The target is septicolysin, a bacterial protein.

Target sequence: MKLAEALNLRADLNKRISQLRMRLLSNAKVQENDVPAEDPEDLITELNQCLIEFEEIIGRINTTNCKTFYNDMSITELLAKRDAMALKASILRDFLVSASEKIDRYSNKEIRILSTVDVRKFQIEVDKISKELRQLDTKLQELNWTTELL

Starting nanobody, numbered sequentially like the target: QVQLQESGGGLVQAGGSLRLSCTVSGRTSDNYALGWFRQAAGKGREFVAAMFWISEATYHTDSVKGRFTISKDSAKNTMYLQMNSLKPEDTAVYYCAHADVNGFQFGKGDFSNWGQGTQVTVSS

Predicted complex (target, then binder):
Amino acid sequence: MKLAEALNLRADLNKRISQLRMRLLSNAKVQENDVPAEDPEDLITELNQCLIEFEEIIGRINTTNCKTFYNDMSITELLAKRDAMALKASILRDFLVSASEKIDRYSNKEIRILSTVDVRKFQIEVDKISKELRQLDTKLQELNWTTELL
Amino acid sequence: QVQLQESGGGLVQAGGSLRLSCTVSGRTSDNYALGWFRQAAGKGREFVAAMFWISEATYHTDSVKGRFTISKDSAKNTMYLQMNSLKPEDTAVYYCAHADVNGFQFGKGDFSNWGQGTQVTVSS
Repeated sequence: MKLAEALNLRADLNKRISQLRMRLLSNAKVQENDVPAEDPEDLITELNQCLIEFEEIIGRINTTNCKTFYNDMSITELLAKRDAMALKASILRDFLVSASEKIDRYSNKEIRILSTVDVRKFQIEVDKISKELRQLDTKLQELNWTTELL
Repeated sequence: QVQLQESGGGLVQAGGSLRLSCTVSGRTSDNYALGWFRQAAGKGREFVAAMFWISEATYHTDSVKGRFTISKDSAKNTMYLQMNSLKPEDTAVYYCAHADVNGFQFGKGDFSNWGQGTQVTVSS
């Protein structure tokens, strides 16, 4: 099984568990002399089986991520780098929007609001980070399709 | 909570083009992906294309690769799907979807928060 297929199985199990939660809640109570549409014991049995599979697939995904390397970094470490780079890019883009906004003068009050930074210099840095992040995201997705689940 | 609004569907002849739009609003994480899925009559939803919002890295299913291009306008919080060389088999309801990537090893099955869909009909 490829790592990407394992991620899809994890997503499918999450959806099944969420549906089982809703089915259990819908069958928790009945009117006197009625029966539930589905037997809660059967739903709990199915839920337990889904949770066994879920525990197993998450464990195998995490093991695979820790033992698969690209350029001396595990997939686990590459994911951490991606998250940090994406957060930096997001914050710097928000900062540059704020530093670049034009502020009109108000008729009753004249207060100038000025940029604290060289916007052009920081835009170049943000573009560099974004390019590196795109390469990293592309590589992580390739690893998902080329890595065998351990 | 994330809200997605699709637009740009319609009727087009085979060989023609359409551009779909998906506008994002509401609360999102700092790092997310947007995807296009489609559902033909009597079939399940299938993945078409996706883009990581910050990095702009993209993916396409094999059947649309080279014909469909995904892009964005960050100022408008809008993702686009440019569909060229349309075929009758591209006829479907097209859905936009969202996935949180932050702190997460993302796969194609992790999309949620679907839009209402937009109909694309390709006549022969």

All structures and binding effects described here were predicted by computation, and experiments might show something different.

The first mutant combined E56Y in CDR2 with G103Q and Q105Y in CDR3. E56 only grazed the target's R134, and the G103 backbone hydrogen-bonded to D83. Q105 lay against the target's L7 and L79, bonding to N65 and N144 and, through its backbone, to R10. The modelled interface deteriorated sharply, and no reliable binding mode emerged. Exchanging such a well-connected glutamine for a bulky ring was a plausible cause, though the replacements could not be judged separately.

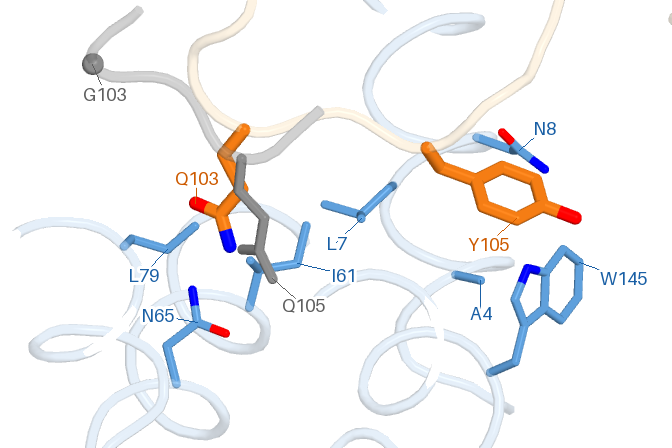
Q105Y and G103Q laid onto the earlier design's pose near target L7, N65 and L79, with old side chains gray, new ones orange and target residues blue. Here and below, any dashes link polar atoms that lie close in one sampled model; the discussion ignores those that don't recur across predictions.

The next mutant carried Q105I, F106W and D110S, all in CDR3. Besides the Q105 network, these positions supplied a backbone hydrogen bond from F106 to the target's Q141 and a salt bridge from D110 to its R10. It was predicted to bind far worse than the starting design and could not be placed with confidence. Removing both the glutamine's amide and the aspartate's charge may have cost too much polar anchoring.

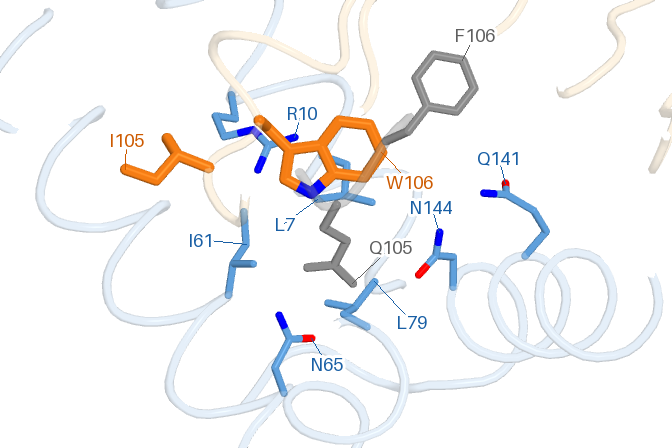
F106W and Q105I laid onto the earlier design's pose, with target L7, R10, N65 and Q141.

In CDR2, S55W, A57Y and Y59T were made together. S55 nestled among the target's L133, R134 and D137, hydrogen-bonding to the latter two. A57 touched R134, while Y59 bonded to the D137 backbone and leaned on Q141. This combination underperformed badly in silico, leaving the pose uncertain. Large rings may have crowded the target helix where small residues had sat, and threonine probably lacked the tyrosine's reach.

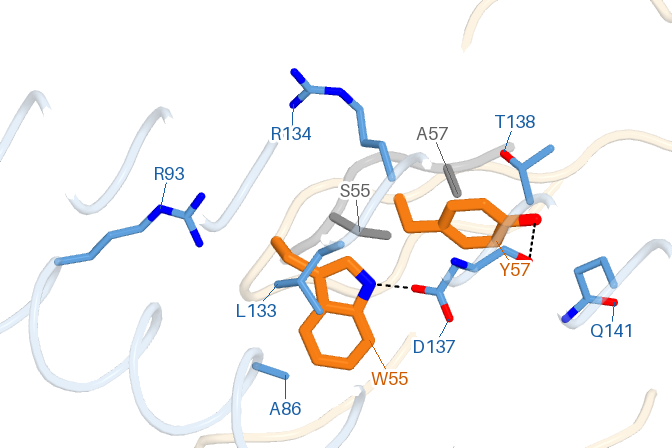
S55W and A57Y beside target L133, R134, D137 and Q141.

Another mutant spread N31F, A57N and G103A across the three loops. N31 rested on the target's A86, A57 on R134, and the G103 backbone bonded to D83. The set was computed to be strongly unfavorable, again without a dependable complex. Every replacement added volume at a point of contact, so crowding was a reasonable guess, but none could be singled out.

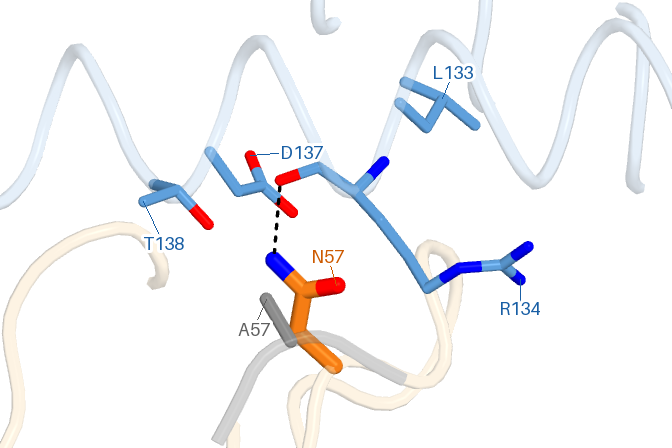
A57N near target L133, R134, D137 and T138.

S55A then removed just the hydroxyl from the serine that bonded to the target's D137 and lay against L133 and R134. Predicted binding was far worse, and the nanobody no longer found a convincing position. Since alanine could hardly have caused a clash, the hydroxyl's bond to D137 was probably important for seating CDR2.

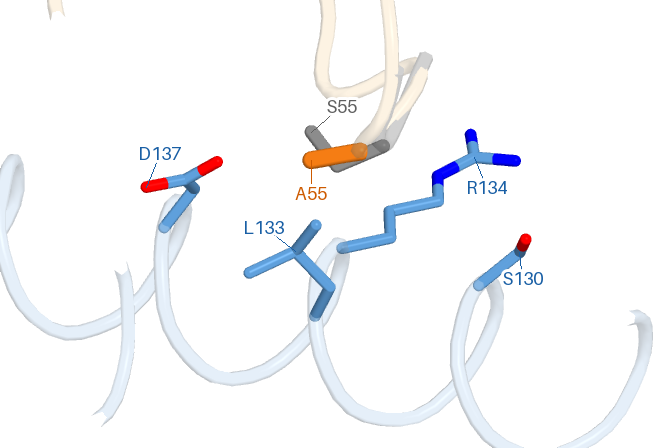
S55A with target S130, L133, R134 and D137.

S55Q put a longer polar side chain into the same spot beside the target's L133, R134 and D137. It too fell far below the starting design in silico, with no trustworthy pose. Glutamine can donate hydrogen bonds, but its amide sits much farther from the backbone. Together with the alanine result, this suggested that the site needed a side chain both short and polar.

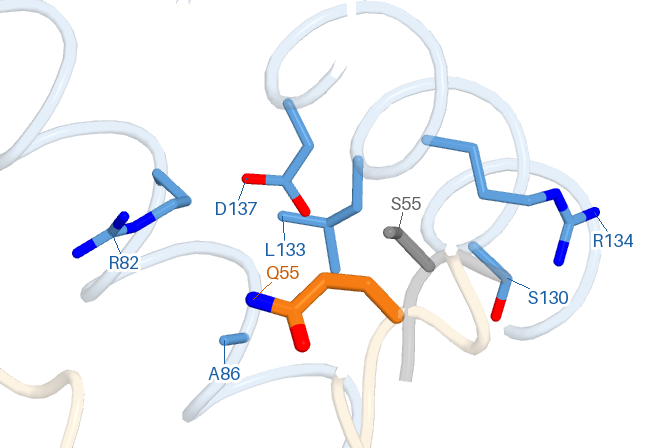
S55Q with target A86, L133, R134 and D137.

K108E reversed the charge of a CDR3 residue that only brushed the target's N8 and W145. The modelled interface improved, and this mutant became the running best. E108 made a backbone hydrogen bond to N8. No new salt bridge appeared, but an acidic residue may have suited a loop that bound near the target's positively charged R10 and K15.

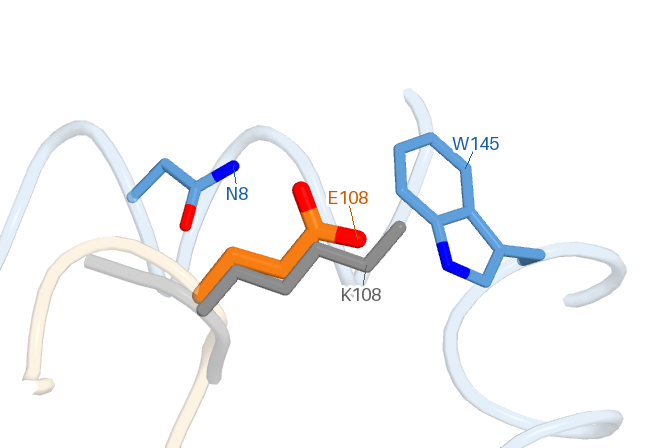
K108E near target N8 and W145.

On that background, F52L replaced a CDR2 ring that lay against the target's D137 and Q141. The mutant outperformed the running best in silico and took its place. L52 kept the contact with D137 but not with Q141, and the binder's N31 lost touch with A86. These losses did not explain the gain, although a smaller side chain might have fitted more easily against this polar stretch of helix.

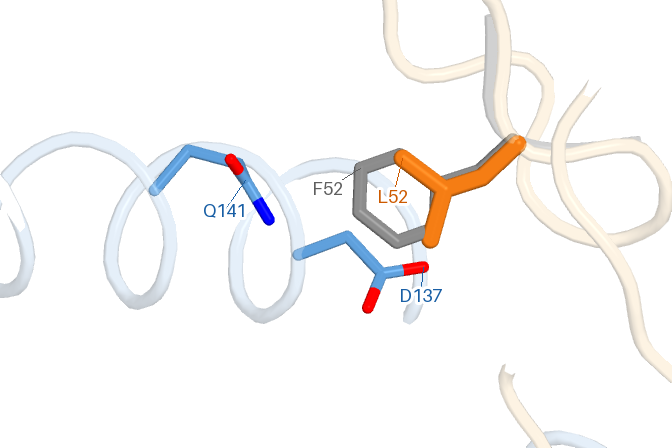
F52L beside target D137 and Q141.

L52V, V101I and F106W were then added together. L52 touched the target's D137, and V101 lay against R82 and bonded to it through the backbone. In this background F106 only skimmed L7, R10, Q141 and N144. The mutant was predicted to bind better, and all three replacements were carried forward.

V52 still touched D137, and I101 kept the backbone bond to R82, though not the packing. W106 settled against Q141 and restored the backbone bond to it. Elsewhere, the binder's D30 packed and hydrogen-bonded with S90 and N31 returned to A86, while S55 lost its packing with D137. The broad indole was an attractive explanation, but the gain belonged to the set. Evidently F106W was tolerable here, which cast suspicion on Q105I and D110S in the earlier combination.

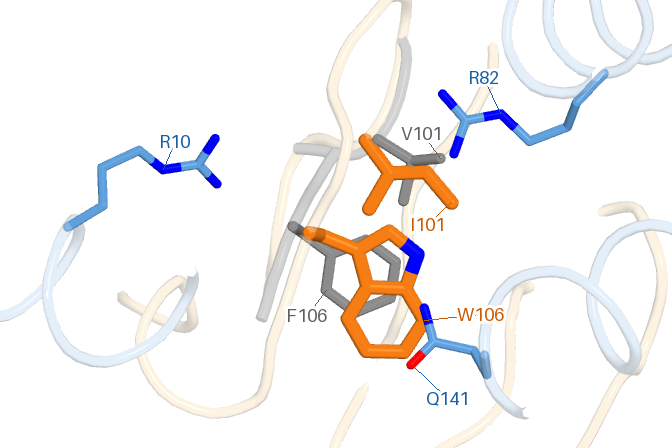
F106W and V101I with target R10, R82 and Q141.

W106S stripped away the ring that rested on the target's Q141, at the position whose backbone also bonded to that residue. This was computed to be highly unfavorable relative to the running best. S106 made only glancing contact with L7, R10 and N144, and both interactions with Q141 disappeared. A large aromatic side chain probably filled space here and helped hold the backbone in place. The result showed the cost of losing the ring, without measuring tryptophan against phenylalanine.

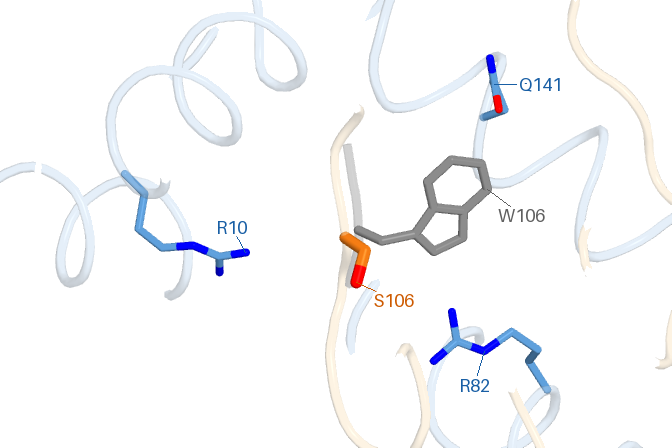
W106S near target R10, R82 and Q141.

D110E lengthened the CDR3 acid that paired with the target's R10 by one methylene. The mutant underperformed the running best in silico. The salt bridge survived and the binder's D30 picked up a contact with L87, but W106 lost its backbone bond to Q141. Accommodating the longer side chain may have shifted the loop, so keeping the charge was apparently not enough.

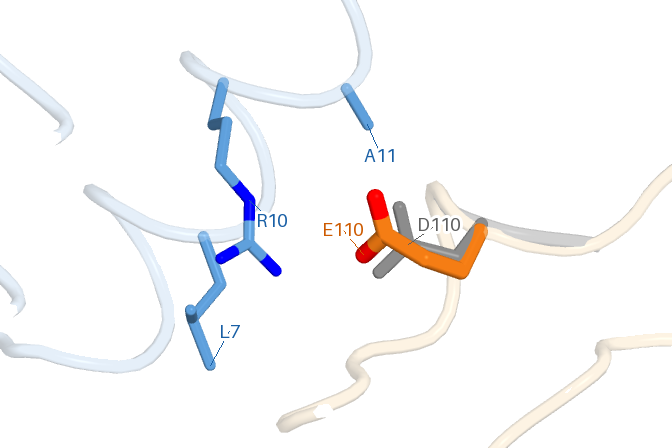
D110E with target L7, R10 and A11.

D100E made the same extension at a CDR3 position with no consistent target contact. Predicted binding was essentially unchanged, and the replacement was not kept. E100 also stayed clear of the target, although the neighboring I101 gained packing against R82. Side-chain length presumably mattered little where there was no partner to reach.

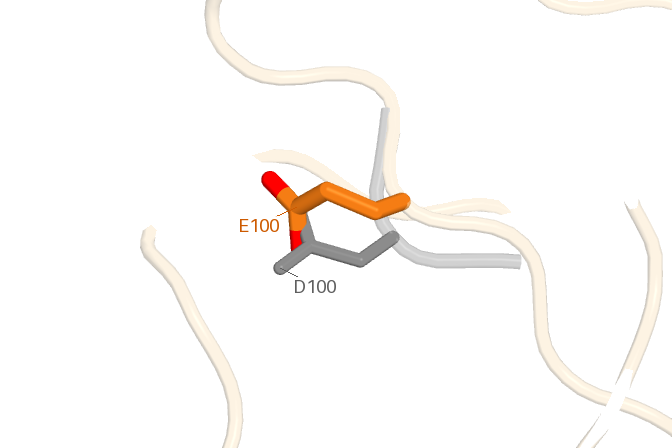
D100E, with no target residue close enough to be drawn.

F104Y added a hydroxyl to the CDR3 ring that lay along the target's R10, while its backbone bonded to R82. The modelled interface was about as good as before, so the running best retained phenylalanine. Y104 preserved both interactions and added a hydrogen bond to R10, and the binder's D30 touched L87. The new bond may have done little more than replace bonds to water, leaving the shared aromatic ring to do the work.

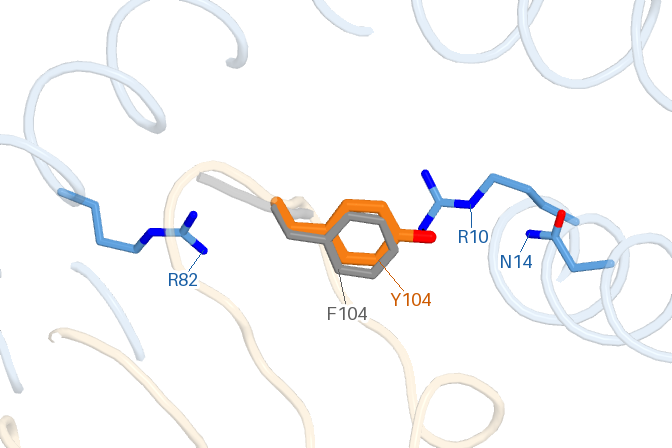
F104Y beside target R10, N14 and R82.

Q105S shortened the glutamine that reached the target's L7 and L79 and hydrogen-bonded to N65, N144 and R10. The mutant was predicted to bind much worse. S105 retained L7, N65 and the backbone bond to R10, but lost L79 and N144. The binder's W106 backbone took up a bond to N144, while F104 lost its packing on R10 and D30 let go of S90. Serine seemed too short to fill the pocket, and the disturbance extended as far as CDR1.

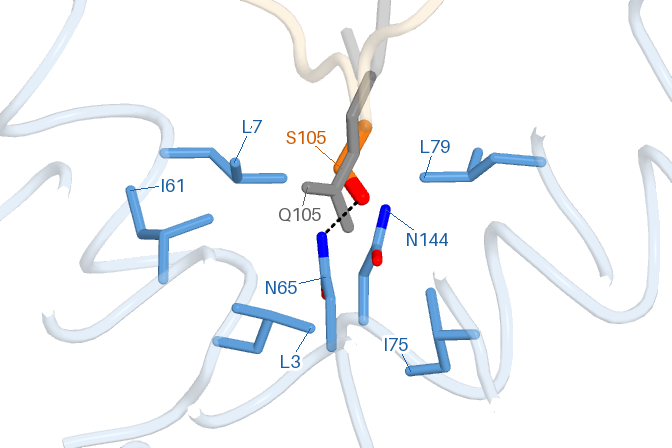
Q105S among target L7, N65, L79 and N144.

Q105L offered a nonpolar side chain of similar size in place of the amide that bonded to the target's N65 and N144. It was computed to be unfavorable, though less severely than serine. L105 made extensive hydrophobic contact with L3, L7, I75, L79 and L140 and kept the backbone bond to R10, but could not bond to either asparagine. The binder's W106 backbone again found N144 and D30 touched L87, while G109 lost its bond to N8. The extra packing apparently did not repay the lost polar pairing. Glutamine probably suited the pocket because it provided both length and an amide.

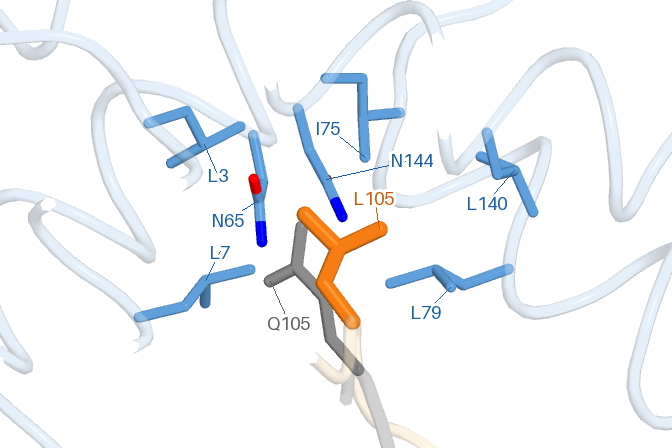
Q105L among target L3, L7, N65, I75, L79 and L140.

N31W placed a large ring in CDR1, where the asparagine had rested against the target's A86. The modelled interface deteriorated drastically, and no credible binding mode remained. There was probably too little room against this helix, a reading consistent with the earlier combination containing N31F.

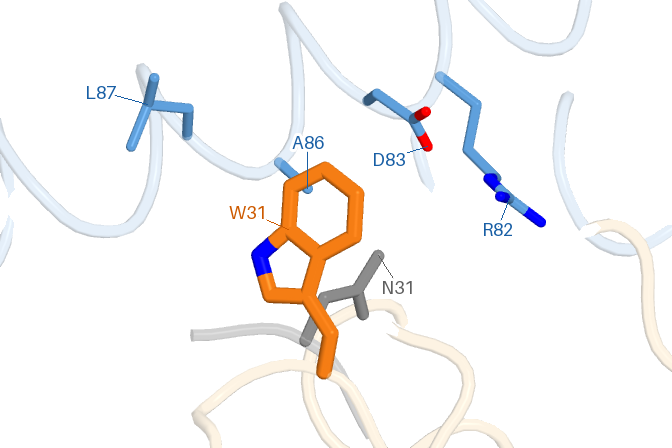
N31W near target R82, D83, A86 and L87.

The best design overall was therefore the one reached with L52V, V101I and F106W. It differed from the starting nanobody by F52V, V101I, F106W and K108E, and was predicted to bind far better, with a confidently modelled interface.

Its sequence: QVQLQESGGGLVQAGGSLRLSCTVSGRTSDNYALGWFRQAAGKGREFVAAMVWISEATYHTDSVKGRFTISKDSAKNTMYLQMNSLKPEDTAVYYCAHADINGFQWGEGDFSNWGQGTQVTVSS

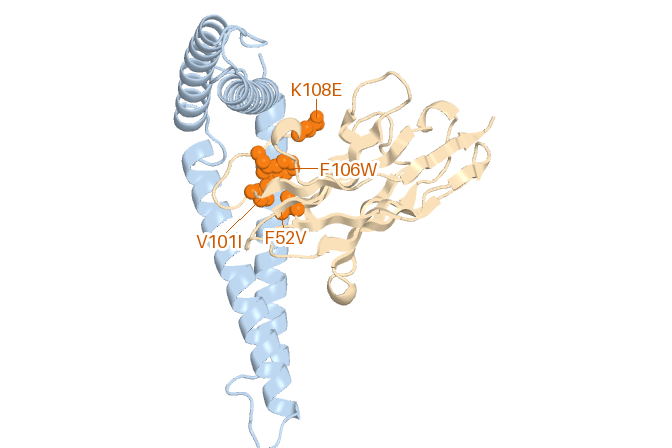
The whole final complex, with the target pale blue, the binder pale orange and the side chains that differ from the start as orange spheres.

Taken together, the predictions favored a binder that met this helical surface with closely fitted polar contacts. In CDR3 that meant glutamine at 105, reaching the target's L7 and L79 while bonding to N65 and N144, and a large aromatic at 106 against Q141. The target's R10 was well served by either phenylalanine or tyrosine at 104, and by aspartate rather than glutamate at 110. Glutamate was preferred to lysine at 108, although it was not a steady contact in the final complex. Backbone bonds from binder positions 101, 103, 104 and 109 tied the loop to the target's R82, D83, N8 and K15.

In CDR2, the predictions favored serine at 55 for the target's D137 and a smaller aliphatic residue in place of phenylalanine at 52. The binder's I54, A57 and Y59, along with D30 in CDR1, completed the interface but were never varied alone. The changes to avoid, by these predictions, were a bulky ring at 31, losing the hydroxyl or adding length at 55, shortening 105 or making it purely hydrophobic, and giving up the ring at 106.